# Fitting a nanobody to a DUF1488 protein

How can a binder cover exposed valine and phenylalanine side chains while accommodating the charged groups and backbone beside them? That is the problem at this largely helical site on a DUF1488 domain-containing protein from Paraburkholderia sp. PGU19.

Target sequence: MAASNELRIMRRGGDLFFNHVYDDTILMIQVTHECLADVFGSEGAPDQDVKTLQANLSAIVKVATEKALRGEASPIRVTVADF

Starting nanobody: QVQLVETGGGSVQAGDSLTLSCAASERSSSTVAVGWYRQVPGKEREPVAALYLRTGITNYADSVEGRFTISRDNAKNTMYLRMSSLKPEDTAVYYCAARVRGGGSGSKFYWGQGTQVTVSS

Here is the predicted structure of the unmutated complex.
């Protein structure tokens, strides 16, 4: 990641996926479209979903790492129920 | 629909504490999250603290972690930001915010009017 200052985000089936390094492990995190809209207020367009994820990254990562510590396998799903 | 009113801002010295309050006009079971943002003139508004109401999860900006605490008194429809060990860099207009689940179009974001916090060295 030395040359990139942007989070690499993939869109699949309306959801957003990205990798996060935690404790020397790579976690693939999936954030549902509904979570971006209902919890974080995204208007639903692809660029709005990405901006919303980036603006709320710390909260999303906090939830995902807690789920990983409880033993959930990648991809770690971050949903409305987590908030 | 929801009105938010901040109080508690003012001028203090570095190292002091200050507590901001945000009263909501009505209780809403559809409120997903409450939080505080701040803005320095010429810069974009930035998140300071958030409280997610279903789970009680809190999240803080790195610059305030360990010094600021968000809390809520449900009986009074009031949330608080307790700020300790204040620094000149904390000088900003502070806004409270609520994110309320809308019927059929996702959540809506409501802002207070803002309250000035000034920290002198």
């Amino acid at each position: 990641m030395a040359a990139s200052n942007e989070l690499r985000i993939m869109r699949r089936g309306g959801d957003l996926f990205f990798n996060h390094v935690y404790d020397d492990t790579i976690l693939m995190i999936q954030v549902t479209h509904e979570c971006l809209a209902d919890v974080f207020g995204s208007e639903g367009a692809p660029d709005q979903d990405v901006k919303t994820l980036q603006a709320n990254l710390s909260a999303i990562v906090k939830v995902a790492t807690e789920k990983a510590l409880r033993g959930e396998a990648s991809p770690i799903r971050v949903t409305v129920a987590d908030f | 629909q929801v009105q938010l009113v901040e109080t508690g801002g003012g001028s203090v010295q570095a190292g002091d504490s200050l507590t901001l309050s945000c009263a909501a006009s009505e209780r809403s079971s559809s409120t997903v999250a409450v939080g505080w943002y701040r803005q320095v003139p010429g810069k974009e508004r930035e998140p300071v603290a958030a409280l997610y109401l279903r789970t009680g999860i809190t999240n803080y900006a790195d610059s305030v972690e360990g010094r600021f605490t968000i809390s809520r008194d449900n009986a009074k429809n009031t949330m608080y930001l307790r700020m300790s060990s204040l620094k000149p860099e904390d000088t900003a207009v502070y806004y409270c915010a609520a994110r309320v689940r809308g019927g059929g179009s996702g959540s809506k974001f409501y802002w207070g009017q803002g309250t000035q916090v000034t920290v002198s060295s």

All structures and outcomes here are computed, and no affinity has been measured. Numbering runs sequentially along each chain, without an antibody scheme. Each round modifies the incumbent, the best design so far, and is compared with it. Substitutions are always in the binder.

## Round 1

What does p.Ile57Trp do in CDR2?

Result: Predicted affinity is about unchanged, so the incumbent stays. Ile57 rests against target Lys62; tryptophan also reaches Ala59, Val63 and Phe83 and hydrogen-bonds to Glu66. However, binder Tyr52 loses target Ala59 and binder Asn59 loses target Ser58, which may cancel the gain.

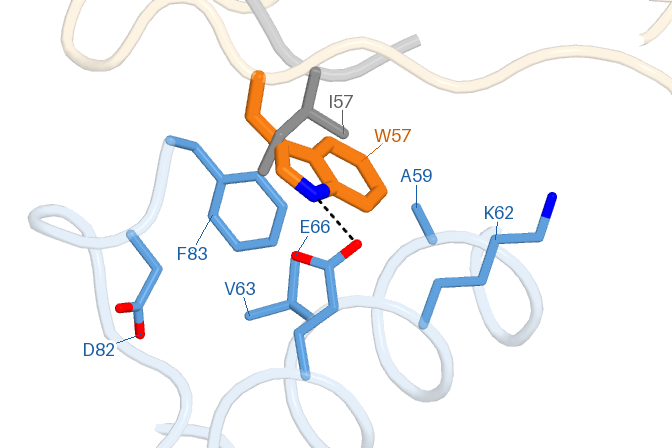
p.Ile57Trp near target Lys62, Val63 and Glu66, with the old side chain gray, the new one orange and target residues blue. The close-ups each come from a single predicted structure, whose polar contacts are dashed; the text goes by what most predictions agree on, which may be fewer bonds.

## Round 2

How does p.Arg99Thr fare in CDR3?

Result: Predicted affinity holds roughly steady, and the substitution is dropped. Arg99 lies against target Phe40 and hydrogen-bonds to the Val39 backbone, whereas the shorter threonine only grazes Asp38 and Val39. Binder Gly106 gains a hydrogen bond to target Asp38, while binder Arg54 loses its bond to Phe83. Arginine appears replaceable here.

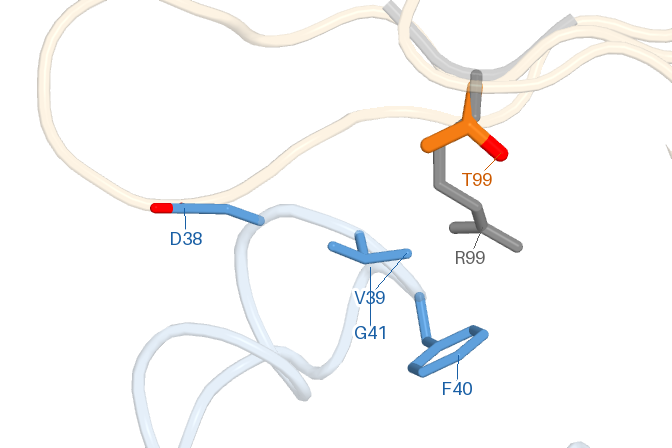
p.Arg99Thr beside target Asp38, Val39 and Phe40.

## Round 3

What follows from p.Thr55Gln in CDR2?

Result: The variant is predicted to bind about as tightly, leaving the incumbent in place. Thr55 contacts target Phe83. Glutamine keeps that contact, reaches Asp82 and hydrogen-bonds to the Ala81 backbone, while its own backbone pairs with that of Phe83. The new polar contacts may only repay the cost of displacing water.

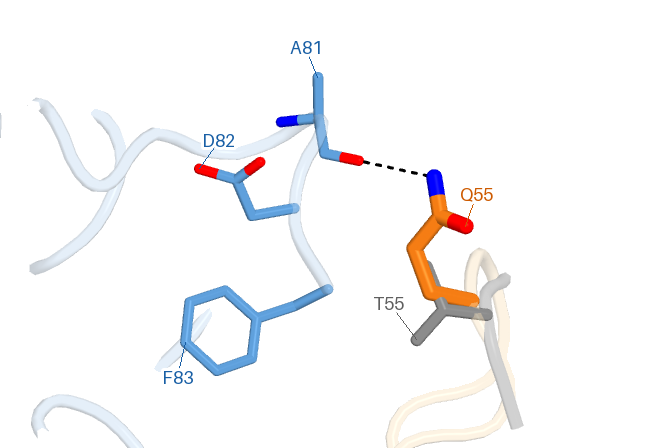
p.Thr55Gln beside target Ala81, Asp82 and Phe83.

## Round 4

What happens when p.Thr55Lys joins p.Ser107Thr and p.Phe109Leu in CDR3?

Result: Predicted affinity rises sharply, and all three enter the new incumbent. Lys55 adds contact with target Asp82 and a backbone hydrogen bond with Phe83. Glutamine did that too, so lysine's positive charge near the acidic Asp82 may matter, though no substitution is isolated here.

Thr107 sits against target Asp38 but lacks serine's hydrogen bonds to the backbone of Ala37, Asp38 and Gly41. Position 109 makes no lasting contact either way. Binder Arg99 trades its bond to target Val39 for contact with Gly41.

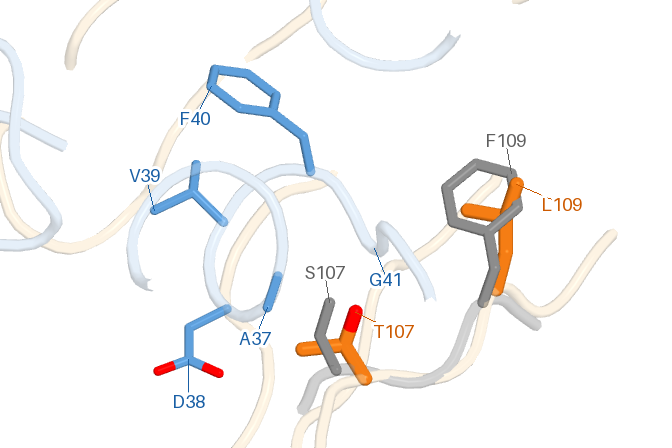
p.Ser107Thr and p.Phe109Leu, with target Ala37 through Gly41.

## Round 5

How do p.Tyr52Thr, p.Ile57Leu and p.Arg99Tyr fare together?

Result: They are predicted to destabilize the complex greatly and are discarded. The variant cannot be placed reliably, so its contacts are unknown. In the incumbent, Tyr52 of CDR2 covers target Val39, Phe40, Ala59 and Phe83, Ile57 now only brushes Val63 and Asp82, and Arg99 meets Phe40 and Gly41. Threonine may be too small for Tyr52's hydrophobic patch, but blame cannot be assigned.

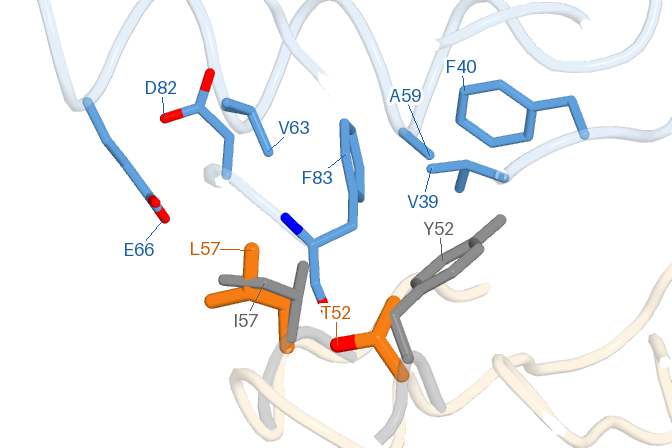
p.Tyr52Thr and p.Ile57Leu, laid onto the incumbent's pose near target Val39, Phe40, Val63 and Phe83.

## Round 6

What about p.Leu53Trp, p.Ile57Arg and p.Arg99Ile?

Result: Predicted affinity falls steeply, and the incumbent stands. No dependable binding geometry emerges. Leu53 only skims target Phe83, and Ile57 is similarly peripheral. Added bulk and charge there may disturb CDR2, while Arg99's contact with target Phe40 may also be lost.

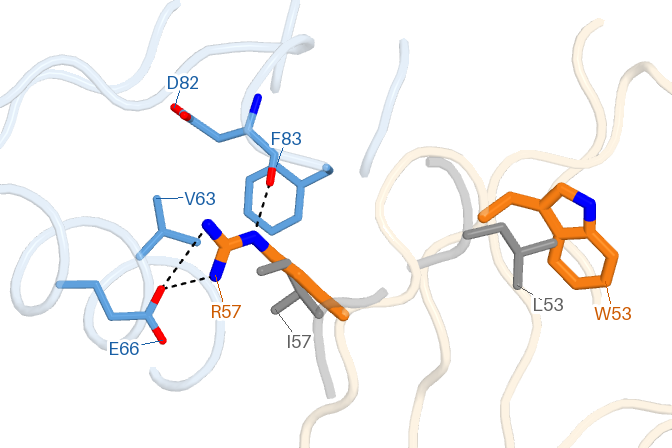
p.Ile57Arg and p.Leu53Trp near target Val63, Asp82 and Phe83.

## Round 7

What does p.Tyr52Ile do alone?

Result: The variant is predicted to bind far more weakly and is set aside. Its placement is uncertain. Isoleucine is hydrophobic, but its branched chain probably cannot span the patch from target Val39 to Phe83 as tyrosine's flat ring does.

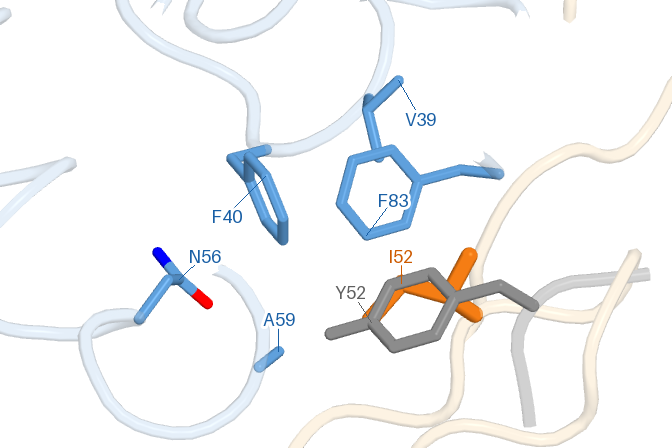
p.Tyr52Ile among target Val39, Phe40, Ala59 and Phe83.

## Round 8

What comes of p.Thr58Trp, p.Asn59Glu and p.Arg99Thr?

Result: Predicted affinity decreases greatly, so none is kept. The model finds no convincing arrangement. In the incumbent, binder Thr58 hydrogen-bonds through its backbone to target Lys62, and binder Asn59 hydrogen-bonds to target Ser58 while touching Ala59. Since p.Arg99Thr was neutral in the starting design, suspicion falls on the larger CDR2 side chains.

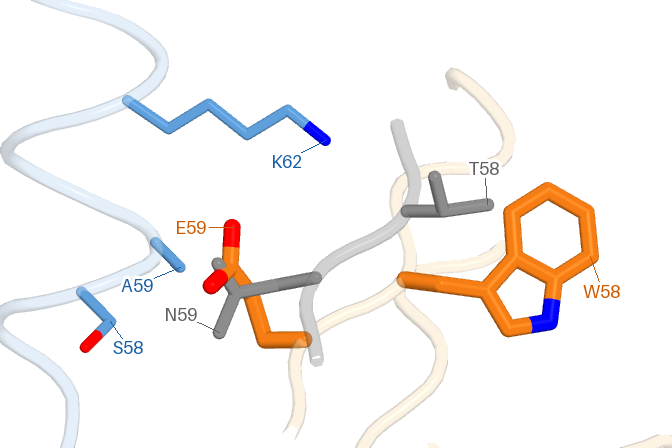
p.Asn59Glu and p.Thr58Trp beside target Ser58, Ala59 and Lys62.

## Round 9

How does p.Tyr52Arg compare?

Result: It is predicted to destabilize the complex severely and is rejected. No trustworthy pose remains. Arginine has reach, but would replace an aromatic ring with a charge against target Val39, Phe40 and Phe83, probably a poor match.

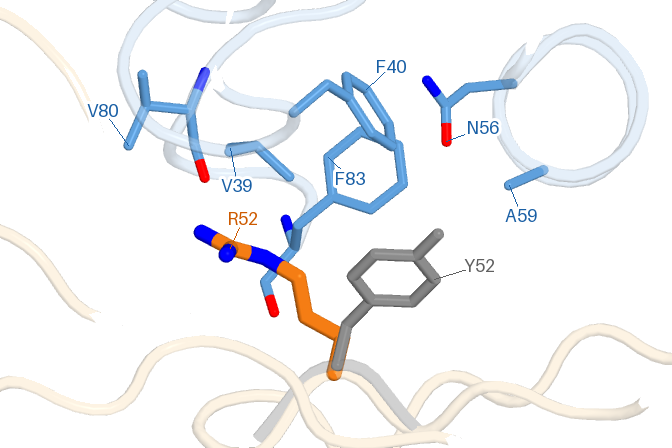
p.Tyr52Arg, laid onto the incumbent's pose near target Val39, Phe40 and Phe83.

## Round 10

What is the effect of p.Val32Met in CDR1 with p.Thr58Trp and p.Gly106Tyr?

Result: Much weaker binding is predicted, and the incumbent remains. The variant's position is unresolved. Binder Val32 touches target Val39, Thr58 bonds to Lys62, and Gly106 lies lightly against Ala37 and Asp38. Every substitution adds bulk, so crowding is plausible, as is lost CDR3 flexibility without glycine.

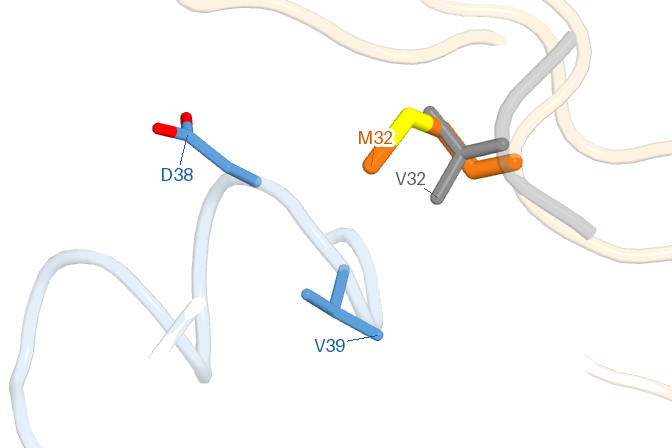
p.Val32Met beside target Asp38 and Val39.

## Round 11

How do p.Tyr52Met, p.Leu53Asp and p.Arg101Lys perform?

Result: Predicted affinity falls a long way, and the set is dropped. No reliable complex is modelled. Methionine removes the ring facing target Phe40 and Phe83, and aspartate puts a charge where leucine grazed Phe83. Either seems a likelier cause than the conservative change at Arg101, which has no persistent target contact.

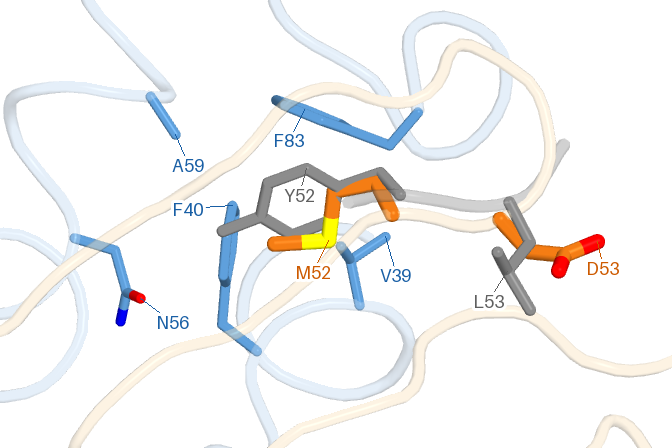
p.Tyr52Met and p.Leu53Asp near target Val39, Phe40 and Phe83.

## Round 12

What happens with p.Tyr52Trp?

Result: This variant is predicted to bind much more weakly and is not retained. It too lacks a credible pose. Tryptophan is aromatic but larger, suggesting that the target patch needs tyrosine's particular shape, or perhaps its hydroxyl.

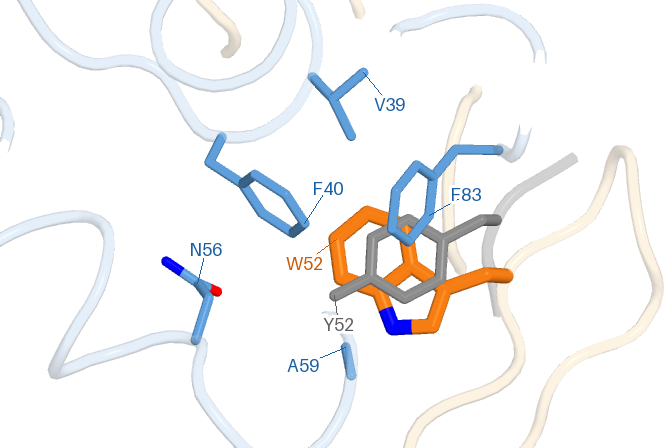
p.Tyr52Trp among target Val39, Phe40, Ala59 and Phe83.

## Round 13

What does p.Val100Gln do in CDR3?

Result: It is predicted to stabilize the complex and joins the incumbent. Neither side chain holds a contact with the target. Binder Thr107 gains hydrogen bonds to the target backbone at Ala37 and Asp38, while binder Arg54 and Arg99 lose packing against Phe83 and Gly41, respectively. Glutamine may act indirectly by adjusting the loop.

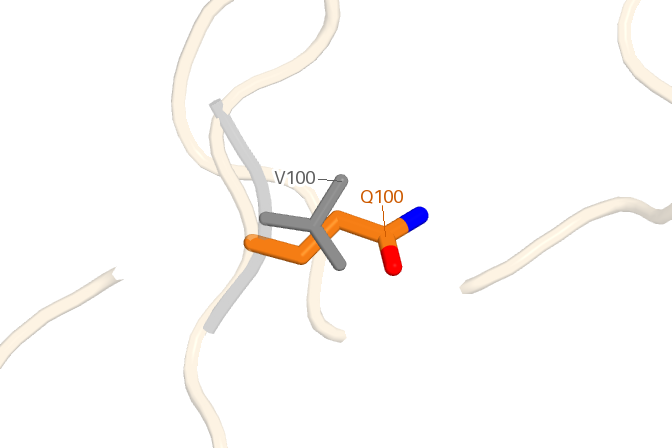
p.Val100Gln, with no target residue close enough to draw.

## Round 14

What follows from p.Lys55Val?

Result: Predicted affinity decreases sharply, so lysine stays. Valine keeps the packing and backbone bond with target Phe83 but misses Asp82. Binder Arg54 gains packing against Phe83 and swaps its bond there for one to Ala81, and binder Thr107 loses its hydrogen bonds. This single substitution supports a role for lysine's length and charge.

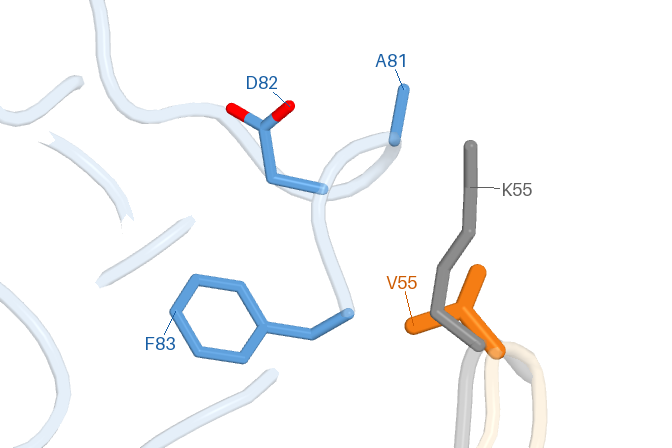
p.Lys55Val beside target Ala81, Asp82 and Phe83.

## Round 15

How do p.Tyr52Arg, p.Leu53Ser and p.Arg99Ala fare?

Result: The trio is predicted to destabilize the complex heavily and is discarded. Its pose is unreliable. Arginine at 52 was already damaging alone, and shrinking the side chains beside target Phe83 and Phe40 brings no rescue.

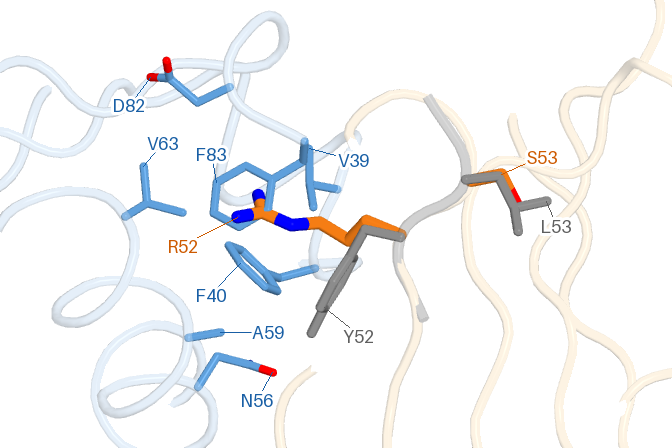
p.Tyr52Arg and p.Leu53Ser, laid onto the incumbent's pose near target Val39, Phe40 and Phe83.

## Round 16

What about p.Lys55Thr with p.Ser105Thr and p.Thr107Gly?

Result: Predicted affinity falls markedly, and the incumbent holds. Thr55 hydrogen-bonds to target Phe83 but, like valine, misses Asp82. Gly107 bonds to the Ala37 backbone and loses Asp38, while Thr105 gains only glancing contacts. New contacts from binder Arg54, Arg99 and Gly103 do not compensate. Losing lysine plausibly contributes, though it is not isolated.

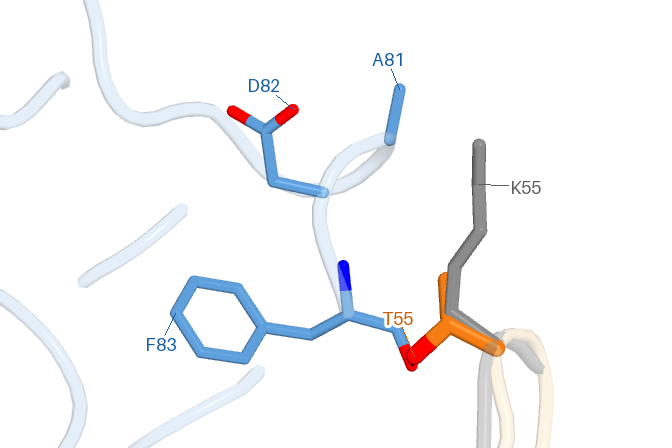
p.Lys55Thr beside target Ala81, Asp82 and Phe83.

## Round 17

What comes of p.Arg54Phe, p.Thr58Ile and p.Asn59Tyr?

Result: The variant is predicted to bind far more weakly and is rejected. It cannot be positioned with confidence. Arg54 and Thr58 bond through their backbones to target Phe83 and Lys62, so new side chains could disrupt those bonds indirectly. Tyrosine may also be too large to reproduce Asn59's bond to target Ser58.

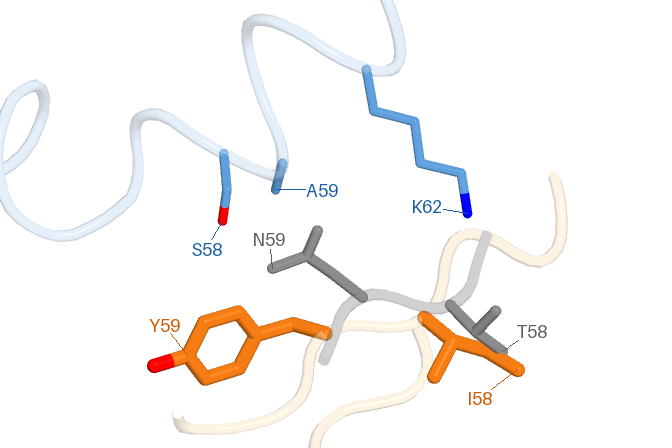
p.Asn59Tyr and p.Thr58Ile beside target Ser58, Ala59 and Lys62.

## What this target wants

The best design carries p.Thr55Lys, p.Val100Gln, p.Ser107Thr and p.Phe109Leu. It has a confidently modelled interface and is predicted to bind far more tightly than the start.

Final nanobody: QVQLVETGGGSVQAGDSLTLSCAASERSSSTVAVGWYRQVPGKEREPVAALYLRKGITNYADSVEGRFTISRDNAKNTMYLRMSSLKPEDTAVYYCAARQRGGGSGTKLYWGQGTQVTVSS

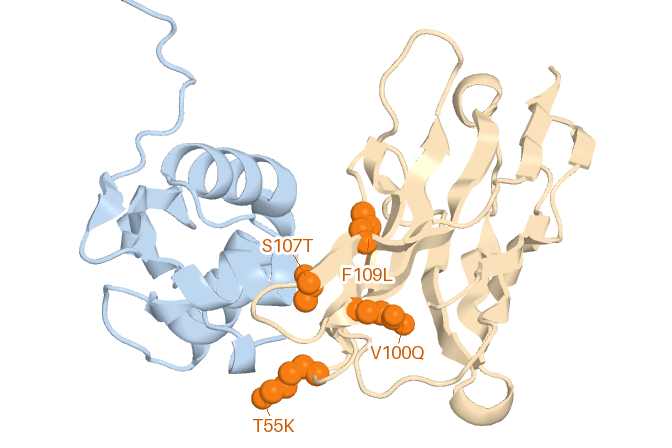
The final complex, with the target pale blue, the binder pale orange and side chains that differ from the start as orange spheres.

The predictions favor tyrosine at binder position 52, against target Val39, Phe40, Ala59 and Phe83, and a long, positive lysine at 55, beside target Asp82 and Phe83. The favored design keeps backbone hydrogen bonds from positions 54 and 58, and a compact, polar Asn59 facing target Ser58. In CDR3, it has Thr107 bonding to the target backbone at Ala37 and Asp38, apparently helped by Gln100. Arg99 touches target Phe40 but may be replaceable.

The predictions argue against replacing Tyr52, even with tryptophan, or shortening Lys55. Bulky side chains at 58 and 59 also look risky, though they appear only in combinations. Extra contacts alone do not reliably raise predicted affinity.